Scientist: The target is a PilZ domain-containing protein from Sphingomonadaceae: MATASYGLTEQVAAAERRRAERREVALDTLMADREGRTFAVRILNLSGAGFMAQSEWPLCERAPVRVDIPTIGWLRAEIVWVLGDRVGGNFREPIDAEAFATFVKVFGEHPRG

The starting antibody Fv, numbered sequentially along each chain (H: heavy, L: light), is: VH: QVQLVQSGAEVKKPGASVKVSCKASGYNIIRYAFHWVRQAPGQRPEWMGWISTYRGTTKYSQKFQDRVNLTRDTSASTVFMELINLRFEDTAIYYCIRLFSYGPWGQGTLVTVSS VL: EIVLTQSPLSLPVTLGQPASISCRSSQDLTASNGVTYLNWFQQRPGQSPRRLIYKASNRDSGVPDRFSGSGSGTDFTLRISRVEAEDIGVYYCMQNLQEPITFGQGTRLEIK

Colleague: All structures and binding effects here are computed, not measured.

Scientist: Could H:Tyr27Asn/H:Tyr32Leu/H:Thr57Ile/H:Phe100Leu boost affinity?

Colleague: No, predicted binding falls sharply, and no reliable complex emerges. In the parent sequence, H:Phe100 lies against target Ala40 to Arg42 and Gln54 to Glu56. Leucine may cover that patch poorly, but the other mutations could share the blame.

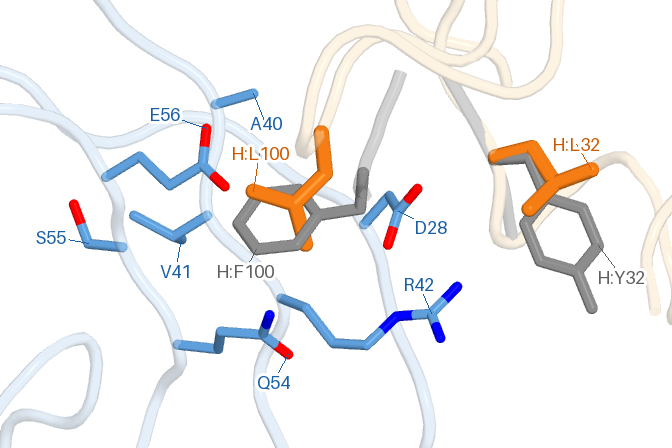
H:Phe100Leu and H:Tyr32Leu near target Asp28, Arg42 and Glu56, with old side chains gray, new ones orange and target residues blue. Here and below, any dashes link polar atoms that lie close in one sampled model; a bond that most other predictions lack is treated as absent in the text.

Scientist: Is the H:Tyr32Asp/H:Leu99Arg/L:Asp60Ala/L:Glu99Gln variant a stronger binder?

Colleague: No, it's predicted to be far weaker, with an uncertain pose. H:Leu99 rests on target Ala40, so arginine may bring charge into a spot that prefers nonpolar contact.

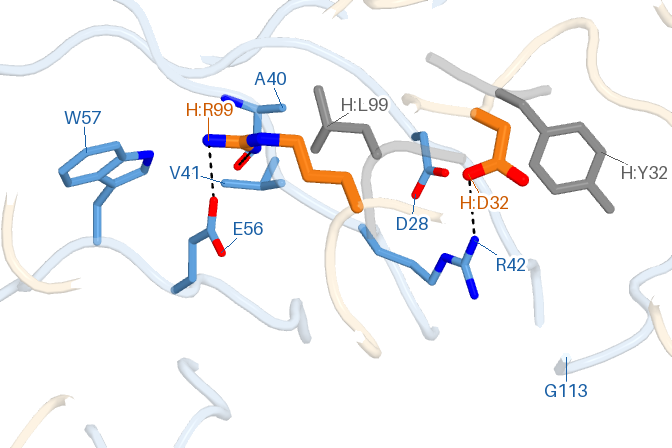
H:Tyr32Asp and H:Leu99Arg near target Asp28, Ala40 and Arg42.

Scientist: I'm tempted to drop L:Leu97Trp. Would I miss a better binder?

Colleague: No, predicted binding declines. The leucine grazes target Trp57 and Pro58, while tryptophan finds no lasting contact despite its size.

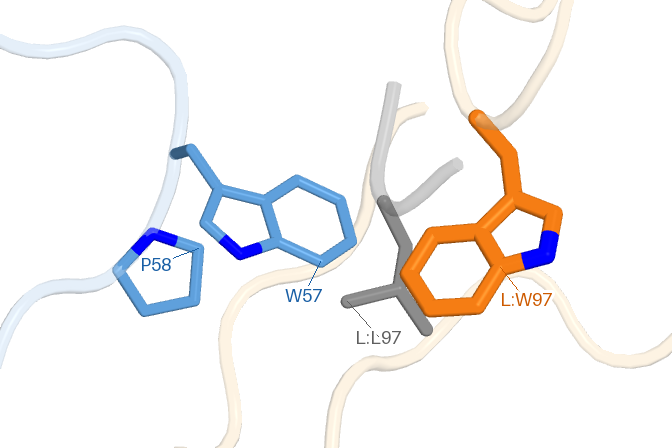
L:Leu97Trp with target Trp57 and Pro58.

Scientist: Would ordering H:Tyr27Gly/H:Arg31Ile/H:Phe100Tyr/L:Val35Asp give me a better binder?

Colleague: No, a much worse one is expected, and its placement is unresolved. Among the replaced residues, H:Arg31 leans on target Phe107 and hydrogen-bonds to its backbone. Isoleucine's side chain cannot donate such a bond, though that is only one possible cause.

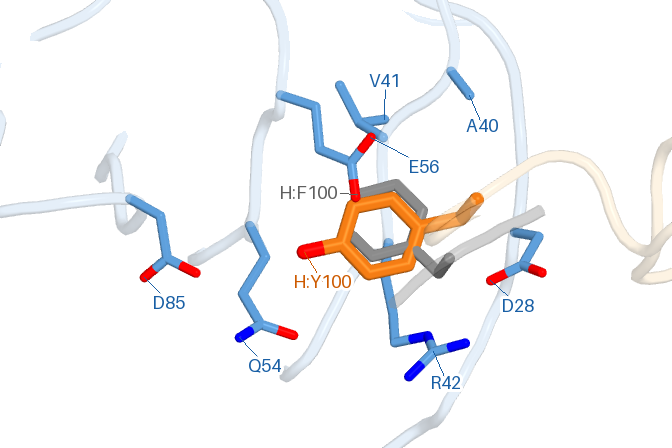
H:Phe100Tyr near target Ala40, Arg42 and Glu56.

Scientist: Could H:Tyr102Leu strengthen binding?

Colleague: Yes, it likely does, and it becomes the parent sequence. Leucine gives up the tyrosine's contact with target Glu56, and H:Ser101 loses its hydrogen bond there. Meanwhile L:Asn33 gains contact with target Pro58 and a bond to the Gly84 backbone, so the benefit may be indirect.

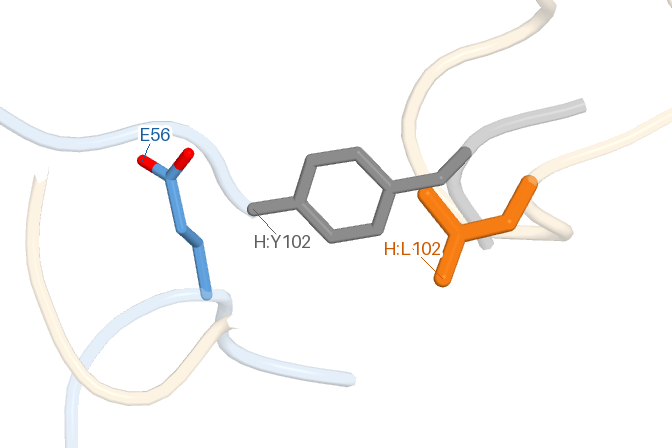
H:Tyr102Leu beside target Glu56.

Scientist: Is the H:Phe100Asp variant stronger?

Colleague: No, far weaker by prediction, with no dependable pose. This step isolates the CDR-H3 phenylalanine. Aspartate probably sacrifices the ring's broad packing while placing negative charge near target Asp28 and Glu56.

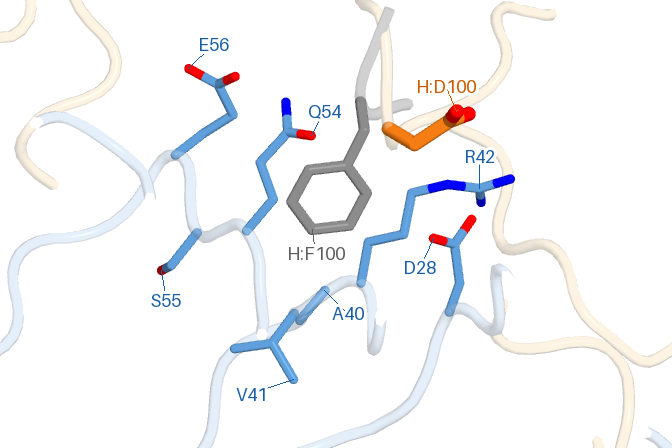
H:Phe100Asp among target Asp28, Ala40, Arg42 and Glu56.

Scientist: Would skipping H:Ser52Ile/H:Tyr54Leu/H:Leu99Tyr/L:Lys55Arg mean missing a better binder?

Colleague: Yes, it's predicted to bind better, and all four enter the parent sequence. Where serine only brushed the target, H:Ile52 nestles against Thr29, Leu30 and Ala40. H:Leu54 keeps target Pro70 and trades a hydrogen bond to Thr71 for contact with Phe107. H:Tyr99 retains target Ala40, reaches Glu56 and hydrogen-bonds to Trp57. L:Arg55 preserves a salt bridge to target Asp85 and adds contact with Gly84. Fuller packing plausibly helps, but no single mutation can be credited.

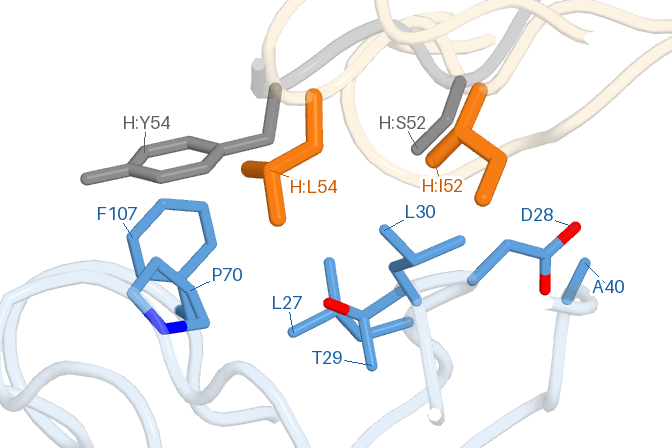
H:Tyr54Leu and H:Ser52Ile with target Thr29, Leu30, Ala40, Pro70 and Phe107.

Scientist: Would H:Ile52Glu/L:Tyr37Phe/L:Arg55Lys/L:Glu99Met give me a better binder than I have now?

Colleague: No, a far worse one, computationally. H:Glu52 keeps target Leu30 but loses Thr29 and Ala40, suggesting charge suits this patch poorly. L:Phe37 also lets go of target Trp57 and Pro58, and L:Lys55 lacks the salt bridge to Asp85.

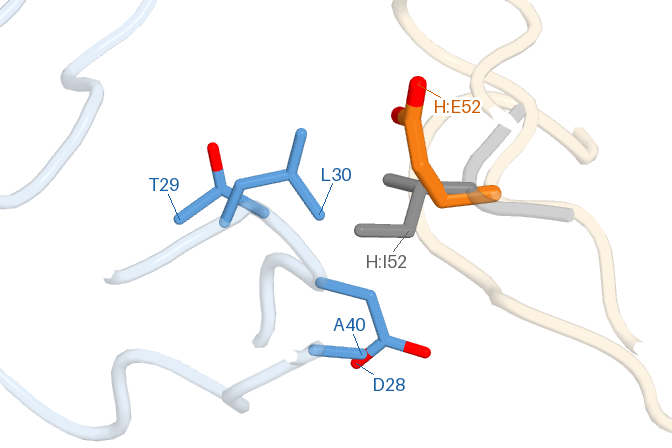
H:Ile52Glu with target Asp28, Thr29, Leu30 and Ala40.

Scientist: Could H:Tyr32Asp/H:Ile52Phe/H:Arg98Gln/H:Tyr99Val raise affinity?

Colleague: No, it likely lowers it greatly, and the pose becomes unreliable. H:Val99 cannot make the tyrosine's hydrogen bond to target Trp57, and H:Asp32 removes a ring lying against Arg42. Either could contribute.

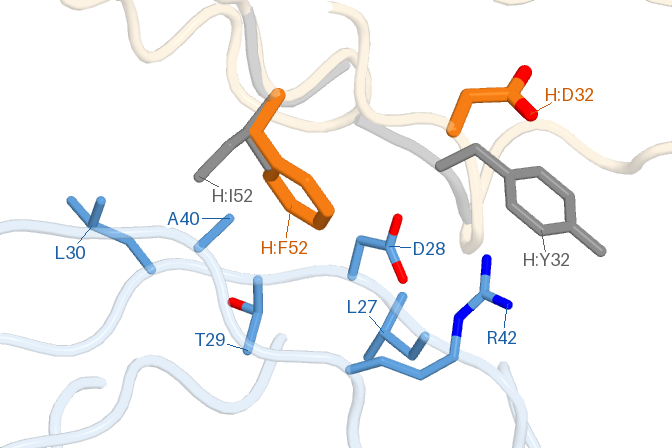
H:Ile52Phe and H:Tyr32Asp, overlaid on the parent's pose, near target Leu30, Ala40 and Arg42.

Scientist: Does H:Ile30Leu/H:Arg31Glu/H:Arg98Asn/H:Phe100Tyr bind more strongly?

Colleague: No, much more weakly in the model. H:Tyr100 keeps most of the ring's packing and adds hydrogen bonds to the target backbone from Ala40 to Arg42. However, H:Glu31 loses the arginine's links to target Asp28, Phe107 and Glu109, which may outweigh that.

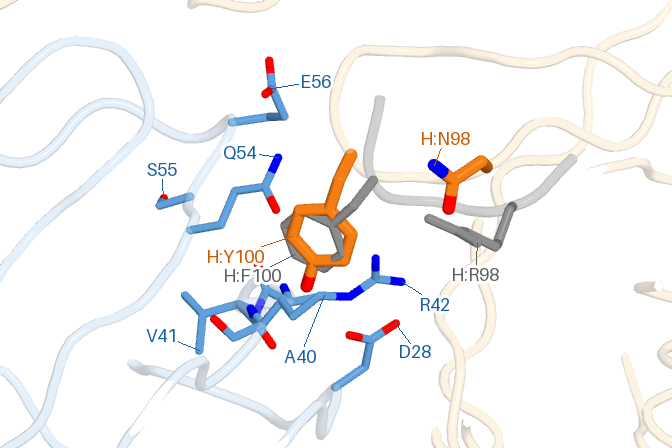
H:Phe100Tyr and H:Arg98Asn near target Ala40, Val41 and Arg42.

Scientist: If I drop H:Leu102Tyr, do I miss a better binder?

Colleague: Yes, predicted binding improves, so this reversion joins the parent sequence. Tyrosine regains the contact with target Glu56 that leucine lacked. H:Trp50 also picks up target Phe39, and H:Tyr99 bonds to the Ala40 backbone. Since the opposite swap helped earlier, the preference here seems to depend on the surrounding residues.

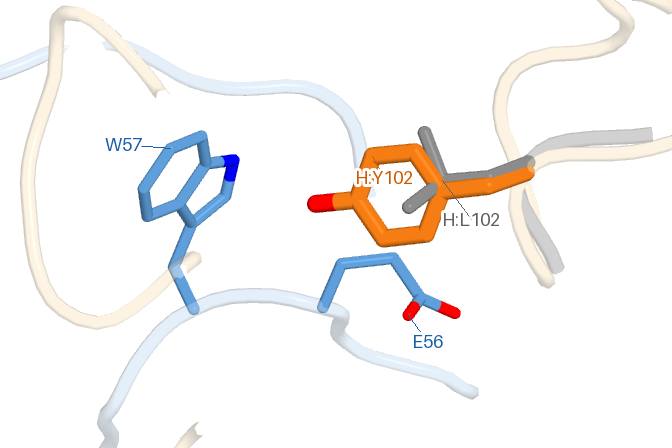
H:Leu102Tyr with target Glu56 and Trp57.

Scientist: Would ordering L:Glu99Pro get me a better binder?

Colleague: No, an equivalent one is expected, so glutamate stays. Both residues sit against target Trp57, suggesting that this contact doesn't need the charge.

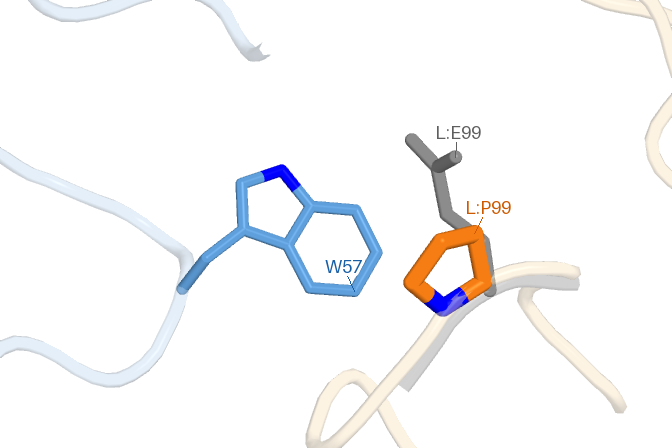
L:Glu99Pro beside target Trp57.

Scientist: Could H:Ala33Lys/H:Phe100Leu/L:Tyr37Pro/L:Arg55Val tighten binding?

Colleague: No, predicted binding drops steeply, without a trustworthy pose. H:Ala33 fits against target Asp28 and hydrogen-bonds to it through its backbone, perhaps leaving little room for lysine. The variant also removes the H:Phe100 ring and the L:Tyr37 ring covering target Trp57 and Pro58, so the causes can't be separated.

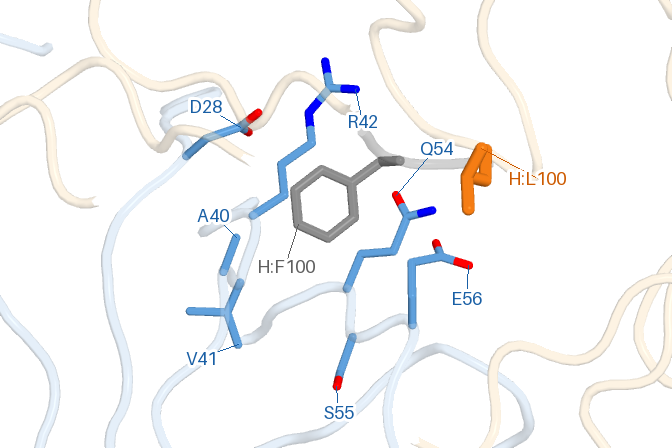
H:Phe100Leu, overlaid on the parent's pose, near target Ala40, Arg42 and Glu56.

Scientist: Is the H:Arg98Asp variant a stronger binder?

Colleague: No, it's predicted to be weaker. Aspartate replaces a like-charge pairing with target Arg42 by a salt bridge, but it sits near the negative Asp28. That new repulsion may offset the gain, though the contacts don't settle it.

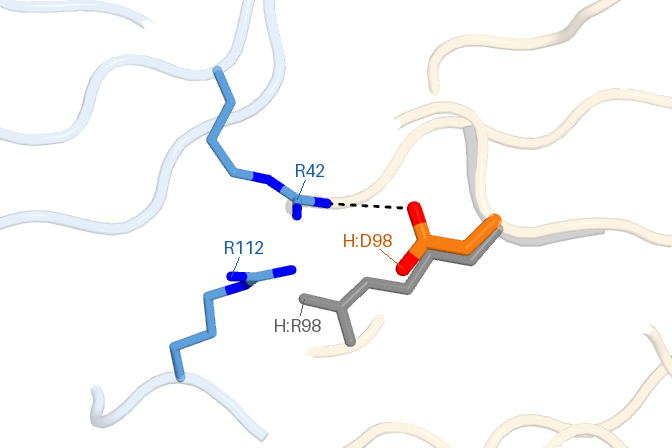
H:Arg98Asp with target Arg42 and Arg112.

Scientist: Would leaving out H:Trp50Val cost me a better binder?

Colleague: No, modelled binding declines. Tryptophan spans target Leu30 and Phe39, while valine holds neither, probably because it is too short. H:Tyr99 also loses its bond to the target's Ala40 backbone.

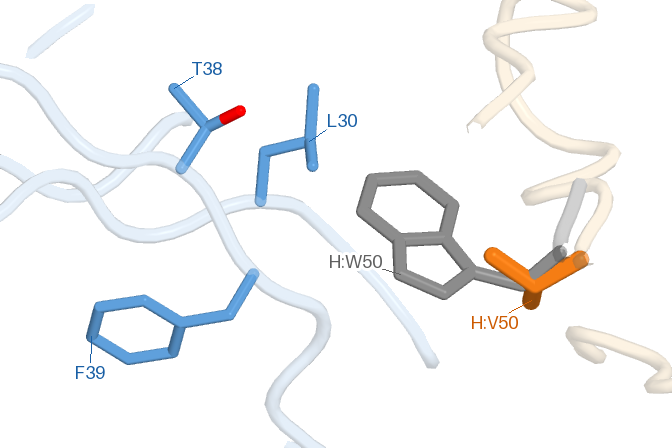
H:Trp50Val with target Leu30, Thr38 and Phe39.

Scientist: Which design comes out best overall?

Colleague: The one carrying H:Ser52Ile/H:Tyr54Leu/H:Leu99Tyr/L:Lys55Arg, with H:Tyr102 restored. It's predicted to bind far better than the start: VH: QVQLVQSGAEVKKPGASVKVSCKASGYNIIRYAFHWVRQAPGQRPEWMGWIITLRGTTKYSQKFQDRVNLTRDTSASTVFMELINLRFEDTAIYYCIRYFSYGPWGQGTLVTVSS VL: EIVLTQSPLSLPVTLGQPASISCRSSQDLTASNGVTYLNWFQQRPGQSPRRLIYRASNRDSGVPDRFSGSGSGTDFTLRISRVEAEDIGVYYCMQNLQEPITFGQGTRLEIK

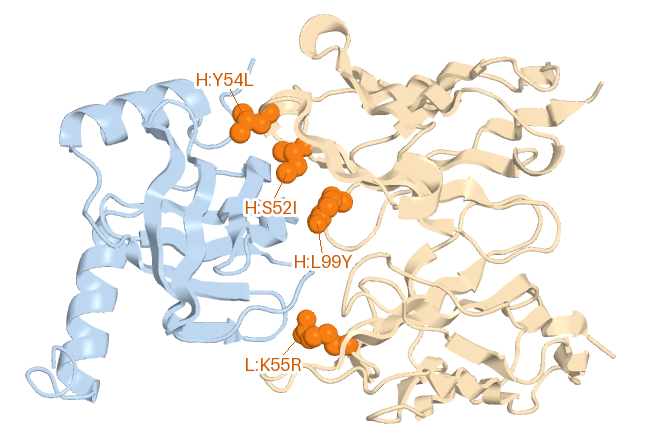
The final complex, target pale blue and binder pale orange, with side chains that differ from the start as orange spheres.

Scientist: So what does this target want from a binder?

Colleague: The predictions favor large rings on its strands: H:Phe100 across target Ala40 to Arg42, and H:Trp50 over Leu30 and Phe39. Aliphatic H:Ile52 and H:Leu54, hydrogen-bonding H:Tyr99 and L:Arg55 are favored as a group. With those present, tyrosine suits H:102, beside target Glu56.

The best model also relies on H:Arg31 at target Phe107, small H:Ala33 at Asp28, and L:Tyr37 at Trp57 and Pro58, although none was changed alone. L:99 accepts glutamate or proline.

The predictions argue against shrinking H:Trp50, putting tryptophan at L:97, or placing aspartate at H:100 or H:98, even where it gains a salt bridge.